User: The target is the YjbR protein from Bacillales.

Target sequence: MIHNKTINSIQGNELLSKVREIAIQFPEVTEAVDKFGHTSFRVKDKPFIMMGENEEGASLAIKTLKTTQQLLLEQPERFFKTRYIGQHGWTSLFTNQDLNWEEIEGYIKEAFLQTAPKKLSNEVLEAFQR

Starting minibinder: SLKELVKGVDESVQVEIDMEVFHVIETHPGASKEEQLQMVKKIAKKHGVSEEAGKEFFKNALAEHAQ

The two are predicted to dock like this:
Amino acid sequence: MIHNKTINSIQGNELLSKVREIAIQFPEVTEAVDKFGHTSFRVKDKPFIMMGENEEGASLAIKTLKTTQQLLLEQPERFFKTRYIGQHGWTSLFTNQDLNWEEIEGYIKEAFLQTAPKKLSNEVLEAFQR
Amino acid sequence: SLKELVKGVDESVQVEIDMEVFHVIETHPGASKEEQLQMVKKIAKKHGVSEEAGKEFFKNALAEHAQ
Repeated sequence: MIHNKTINSIQGNELLSKVREIAIQFPEVTEAVDKFGHTSFRVKDKPFIMMGENEEGASLAIKTLKTTQQLLLEQPERFFKTRYIGQHGWTSLFTNQDLNWEEIEGYIKEAFLQTAPKKLSNEVLEAFQR
Repeated sequence: SLKELVKGVDESVQVEIDMEVFHVIETHPGASKEEQLQMVKKIAKKHGVSEEAGKEFFKNALAEHAQ
């Protein structure tokens, strides 16, 4: 992941487009390419999604609660601990297979809620209670 | 413990340090561990963490890199 370059392939851009469509639904989300070449989605400049691309394809890492990470890692054919930052709850998905976008949307929502300031998190939570 | 020193650092800062330390390891493959450690100590200082915390970040990064 950390050695990944900026996303350039058709498949990588398609994955990025789908992730972007979900991420921008949350308030104050920004997208940036960092100094390591990773594309990240951030709230108040804190990342909750990181993406890149290498010779094996596009990568997708999502900041999960450690309890969520434990459950996801029980499916090692689908999920793995993000290299170097996995100890902070970052979980990566293998993208060389069909992805369950309903589940991914849930992981992205969780990632946003745990990363955003309490005010923004509460606004999102209240919207879902309506 | 050294793990407790790292946990005292804000989590987003820990992630940034981890990525910077990993970058040092991967972009300086010809440097000795001592040379890499000196770069890591500069990273630690830049982020306002102790040299001992910096050594722990480096140790964790080396272990992850070996995998």

Model: All structures and binding effects discussed here are computed predictions, not experimental measurements.

User: What does Q14->Y + F22->W + E64->Y do to the binder?

Model: On helix 2, Q14 touches target H88 and F22 lies against target R83 and Y84; E64, on helix 4, also meets Y84. The swaps are predicted to be very damaging. The variant cannot be placed reliably on the target, so crowding by three larger rings is only a guess. The starting design remains the parent sequence.

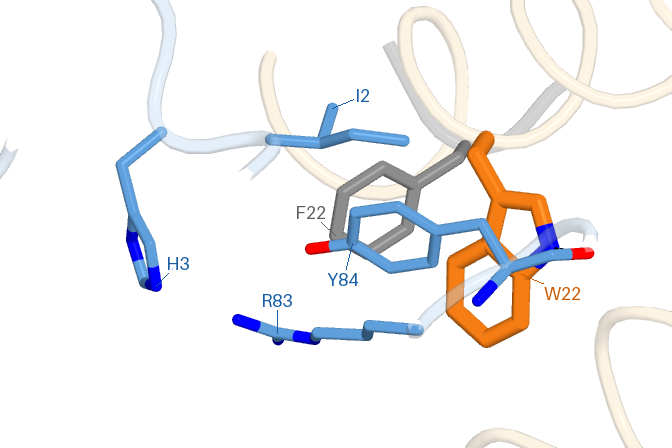
F22->W beside target I2, H3, R83 and Y84, with the old side chain gray, the new one orange and target residues blue. Dashes in these pictures mark polar contacts in a single prediction; a bond that most other predictions lack is treated as absent in the text.

User: What about E20->D + I25->P + E64->K?

Model: E20 forms a salt bridge with target K35 and touches F36, I25 has no steady partner, and E64 rests on target Y84. The modelled interaction gets much weaker, and no dependable binding arrangement emerges. Proline may disrupt helix 2, though its effect cannot be separated from the shortened acid or the charge reversal.

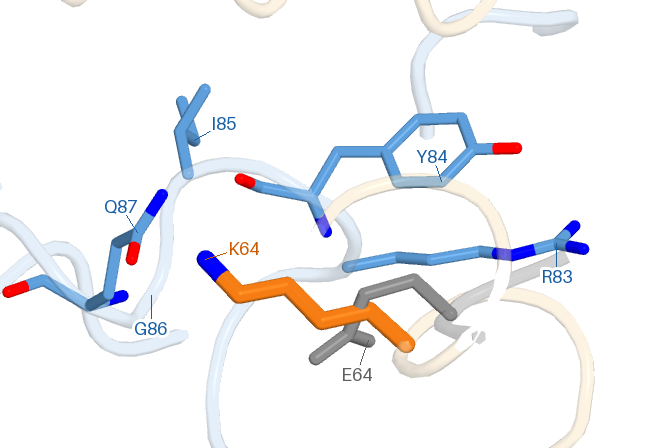
E64->K near target R83, Y84 and Q87, with the variant overlaid on the parent's pose.

User: And F22->V alone?

Model: The F22 ring contacts target R83 and Y84. Valine is expected to help greatly, and this variant becomes the parent sequence. V22 keeps the Y84 contact, while binder E64 gains a hydrogen bond to that tyrosine's backbone. A smaller nonpolar side chain probably lets the target loop settle between helices 2 and 4.

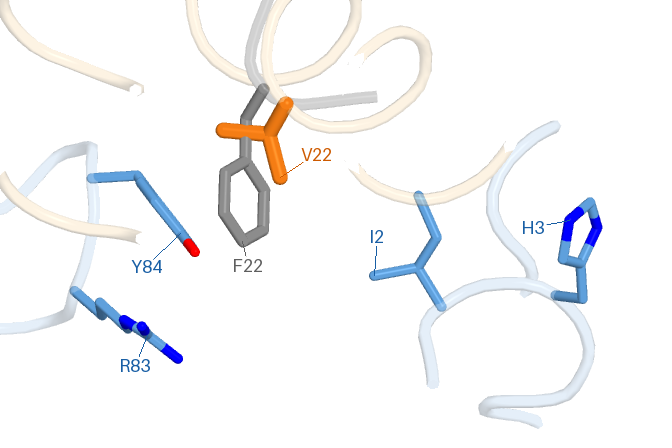
F22->V with target I2, H3, R83 and Y84.

User: How does V22->N compare?

Model: V22 sits against target Y84, and replacing it with asparagine is predicted to be highly damaging. N22 still touches Y84 and binder E26 gains a hydrogen bond to it, but binder E64 and A65's predecessor H65 lose their backbone bonds to target R83. A polar amide seems poorly suited to this spot beside the ring.

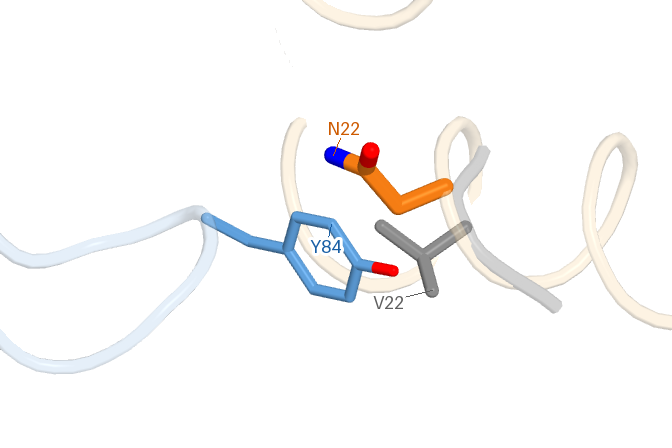
V22->N next to target Y84.

User: What happens with Q14->L + H23->Q + H65->A?

Model: Q14 touches target H88, H23 touches target F36, and H65 hydrogen-bonds to target Y84 and, through its backbone, R83. The combination is predicted to be advantageous and is carried forward. L14 still meets H88, Q23 keeps F36 and adds a bond to the backbone of target K35, and A65 retains the R83 bond, which needs no side chain. The added bond may contribute, but no single swap can be credited.

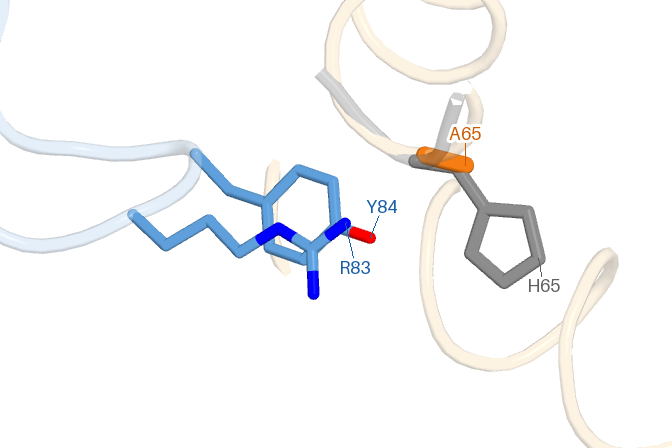
H65->A beside target R83 and Y84.

User: What about L14->Q + V22->A + N60->H?

Model: L14 contacts target H88 and V22 contacts target Y84, while N60 on helix 4 has no lasting partner. The modelled interaction gets stronger, making this the parent sequence. Q14 and A22 keep those contacts, and H60 hydrogen-bonds to target Q87 and the Y84 backbone. Binder E26, A61 and A65 also engage Y84. Enclosing that tyrosine more fully is a plausible reason, although the swaps are not isolated.

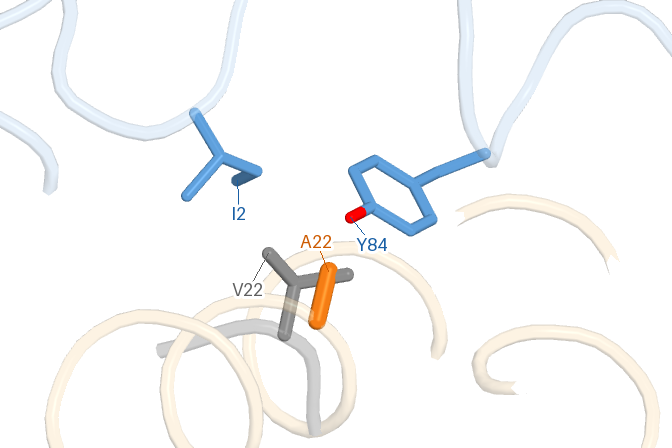
V22->A with target I2 and Y84.

User: How does M19->F + A22->K + E64->H fare?

Model: M19 nestles among target F36, M50 and I85, A22 touches target Y84, and E64 bonds to target R83 and Y84. These swaps are expected to hurt badly. No trustworthy complex results; the extra bulk at 19 and 22 might obstruct the fit, but there are no contacts to confirm it.

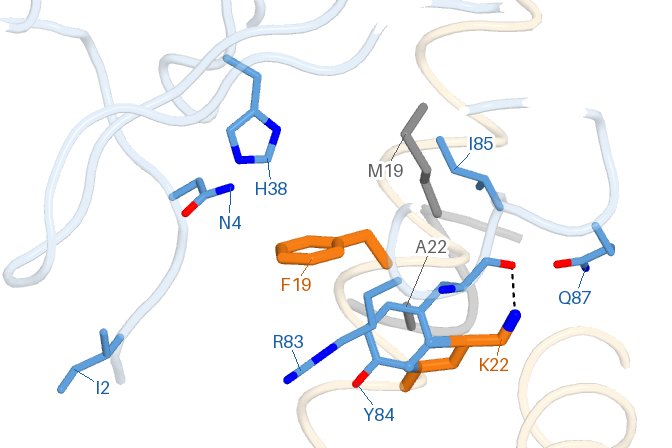
M19->F + A22->K near target H38, R83, Y84 and I85.

User: What does E16->L change?

Model: E16, on helix 2, makes a salt bridge with target K35. Leucine is predicted to be tolerated, with no real gain, so the parent sequence stays. L16 leans on target F36 instead, perhaps trading a charge pair for a hydrophobic contact of similar worth.

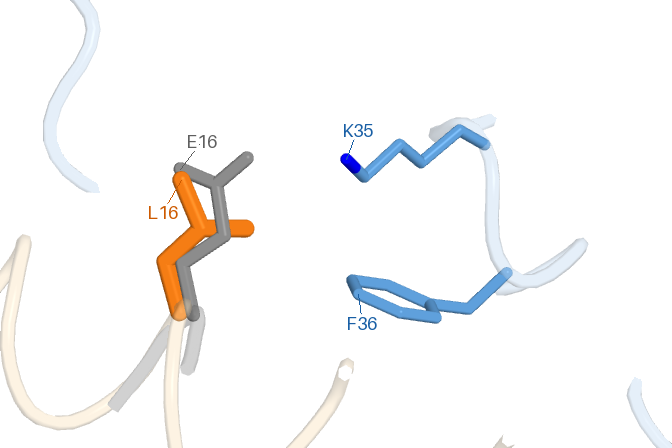
E16->L beside target K35 and F36.

User: And D18->T + T27->L + E64->L?

Model: D18 hydrogen-bonds to target Q87 and H88, T27 makes no steady contact, and E64 bonds to target R83 and Y84. The modelled interaction gets far weaker. T18 now touches target Y84 and I85, L27 reaches target H3 and F36, and L64 rests on Y84. The hydrogen bonds from 18 and 64 disappear, and the added nonpolar contact apparently cannot replace them.

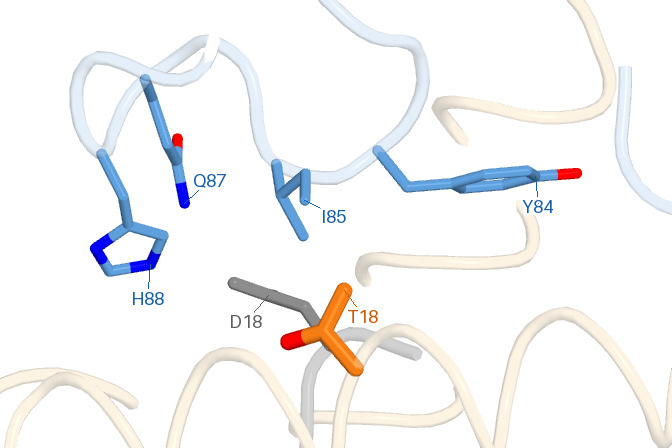
D18->T among target Y84, I85, Q87 and H88.

User: What is the effect of E26->N?

Model: E26, on helix 2, hydrogen-bonds to target Y84. Predicted binding is essentially unchanged, and the swap is not kept. N26 makes the same bond, suggesting that the negative charge is dispensable here.

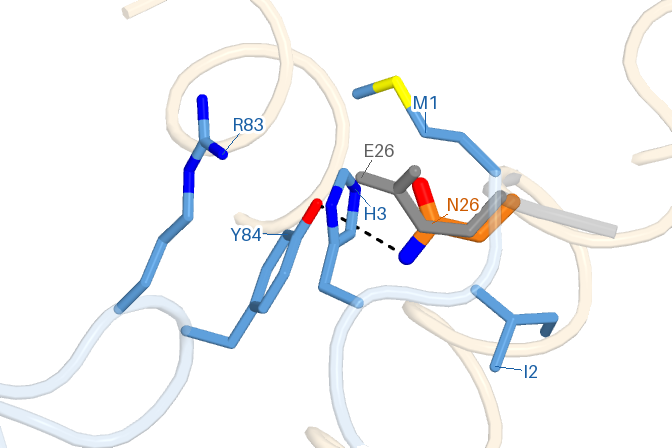
E26->N near target H3, R83 and Y84.

User: What about H60->R?

Model: H60 bonds to target Q87 and the Y84 backbone. Arginine is expected to hurt severely. It only grazes target Q87 and H88, losing both bonds, and binder M19 also parts from target F36. The compact histidine ring probably places its nitrogens at a distance that the long, flexible arginine cannot match.

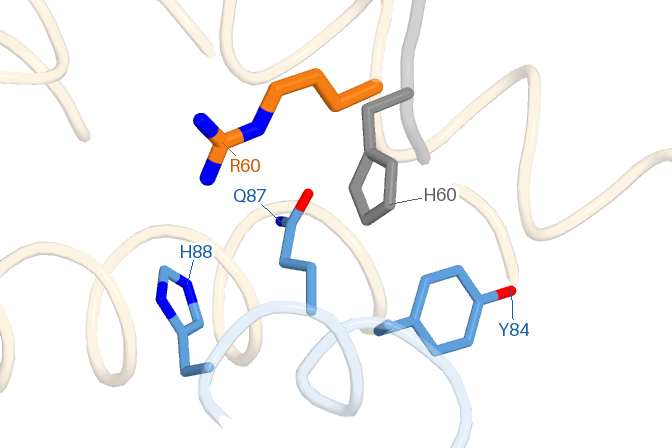
H60->R with target Y84, Q87 and H88.

User: How does A22->F + Q23->H + A65->E do?

Model: A22 and A65 both touch target Y84, A65 also bonds to target R83, and Q23 lies against target F36. The variant is predicted to be strongly damaging. F22 contacts target M1 and Y84, H23 keeps F36, and E65 retains only the backbone bond to R83. Binder E26 and A61 lose Y84, so the larger residues may pry open the space around it, consistent with the earlier F22->V result.

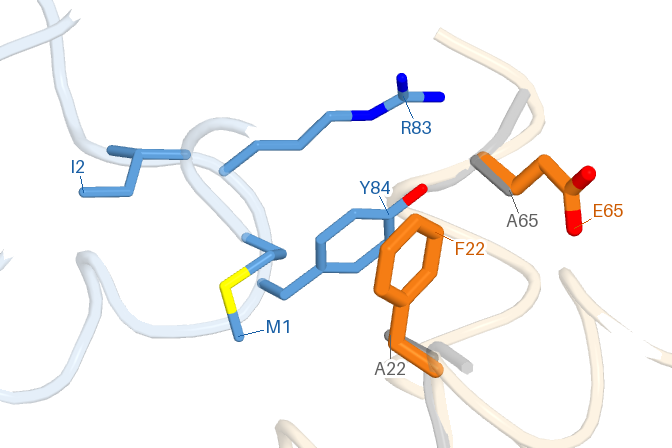
A22->F + A65->E beside target M1, I2, R83 and Y84.

User: What follows from E11->D + Q14->E + E26->D?

Model: E11 pairs with target K63 and bonds to target H88, Q14 touches H88, and E26 bonds to target Y84. The set is predicted to be neutral, leaving the parent sequence in place. D11 preserves both polar links, E14 still touches H88, and D26 shifts to target I2 and H3. These positions seem to accommodate similar polar residues.

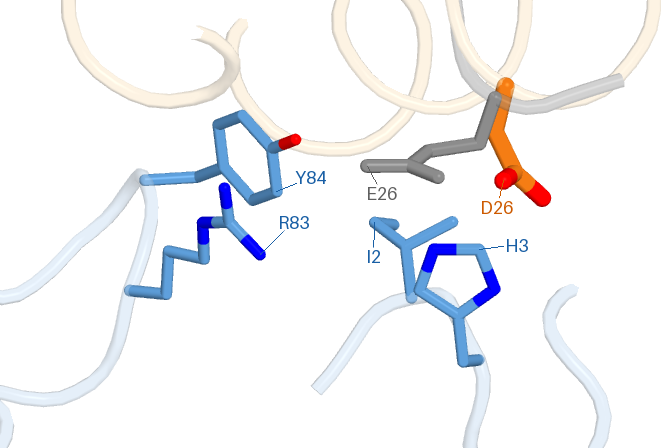
E26->D with target I2, H3, R83 and Y84.

User: And M19->V + K46->W + H60->M?

Model: M19 contacts target F36, M50 and I85, binder K46 on helix 3 sits near the like-charged target K35, and H60 bonds to target Y84 and Q87. The modelled interaction gets much weaker. V19 no longer reaches F36, neither W46 nor M60 holds a steady contact, and binder E16 and E20 lose their salt bridges to K35. These losses likely outweigh any relief of charge repulsion.

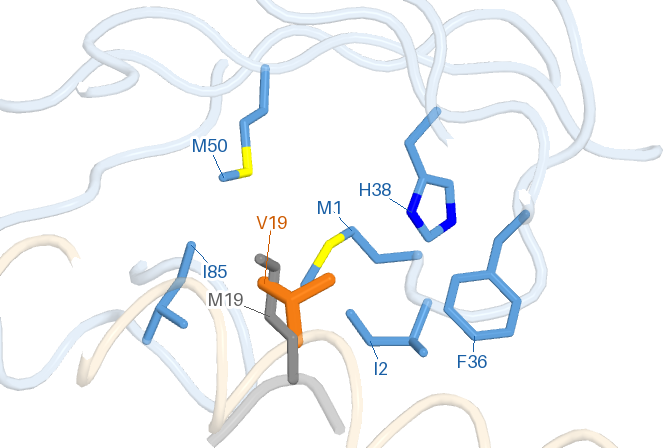
M19->V near target F36, H38, M50 and I85.

User: What does E64->Y do by itself?

Model: E64 lies against target Y84, bonds to its backbone, and makes a backbone bond to target R83. Tyrosine is expected to hurt. Y64 touches both residues and bonds to target Q87, while binder H60 loses its bonds to Y84 and Q87. The new ring may be competing with the histidine for the same loop.

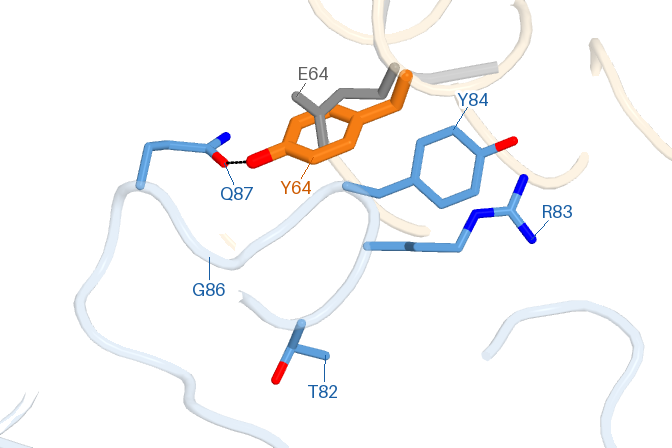
E64->Y beside target R83, Y84 and Q87.

User: How about A22->N?

Model: The methyl group of A22 meets target Y84. This swap is predicted to be very damaging. N22 adds a hydrogen bond to Y84, yet binder H60 loses both of its bonds and binder E11 loses its bond to target H88. As with V22->N, an amide here seems to disturb the fit elsewhere.

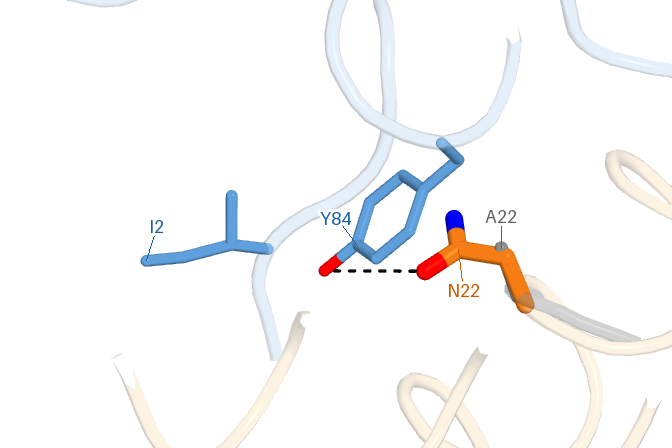
A22->N with target I2 and Y84.

User: What happens with Q23->N + H60->E + A65->E?

Model: Q23 touches target F36, H60 bonds to target Y84 and Q87, and A65 contacts target R83 and Y84. Together the swaps are expected to hurt greatly. N23 keeps F36, but E60 merely brushes Q87, E65 holds only R83, and binder E64 loses its bond to the Y84 backbone. A looser grip on that loop is the likely cause.

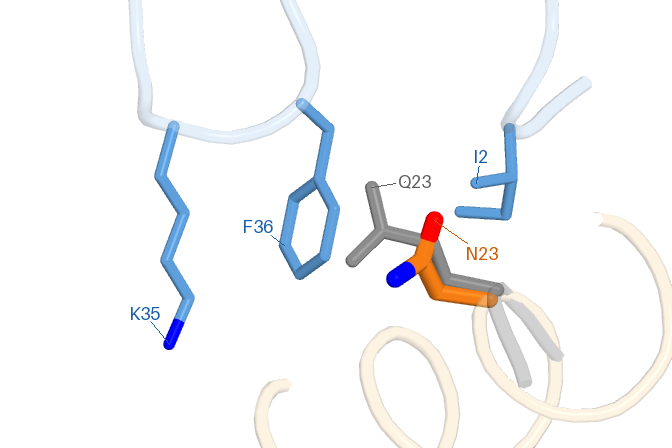
Q23->N near target I2, K35 and F36.

User: Which design comes out best overall?

Model: It is the parent sequence carrying F22->A + H23->Q + N60->H + H65->A, with position 14 back at glutamine. Its interface is modelled with confidence, and its predicted binding is much stronger than the starting design's.

Final sequence: SLKELVKGVDESVQVEIDMEVAQVIETHPGASKEEQLQMVKKIAKKHGVSEEAGKEFFKHALAEAAQ

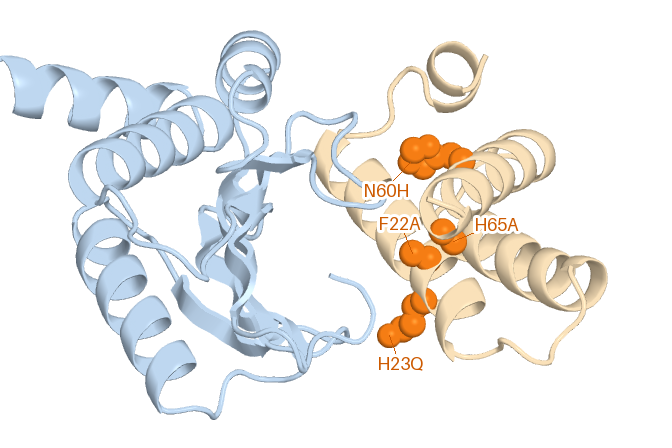
The whole final complex, with the target pale blue, the binder pale orange and side chains that differ from the start as orange spheres.

User: What does this target want from a binder?

Model: The predictions favor a close fit of helices 2 and 4 around the target loop from R83 to H88. Beside target Y84, they prefer a small nonpolar residue at binder position 22, alanine or valine, with alanines at 61 and 65 completing the enclosure. Binder H60, E64 and D18 supply hydrogen bonds to the loop, and binder M19 spans the hydrophobic patch of target F36, M50 and I85, although the evidence for 18 and 19 comes only from combined swaps.

Along helix 2, V15 covers target I85 and H88, Q23 meets target F36, and acids at 11 and 20 pair with target K63 and K35. Binder positions 14, 16 and 26 appear more permissive. The predictions disfavor bulk or polarity at 22, replacing the histidine at 60, tyrosine at 64, and possibly proline within helix 2.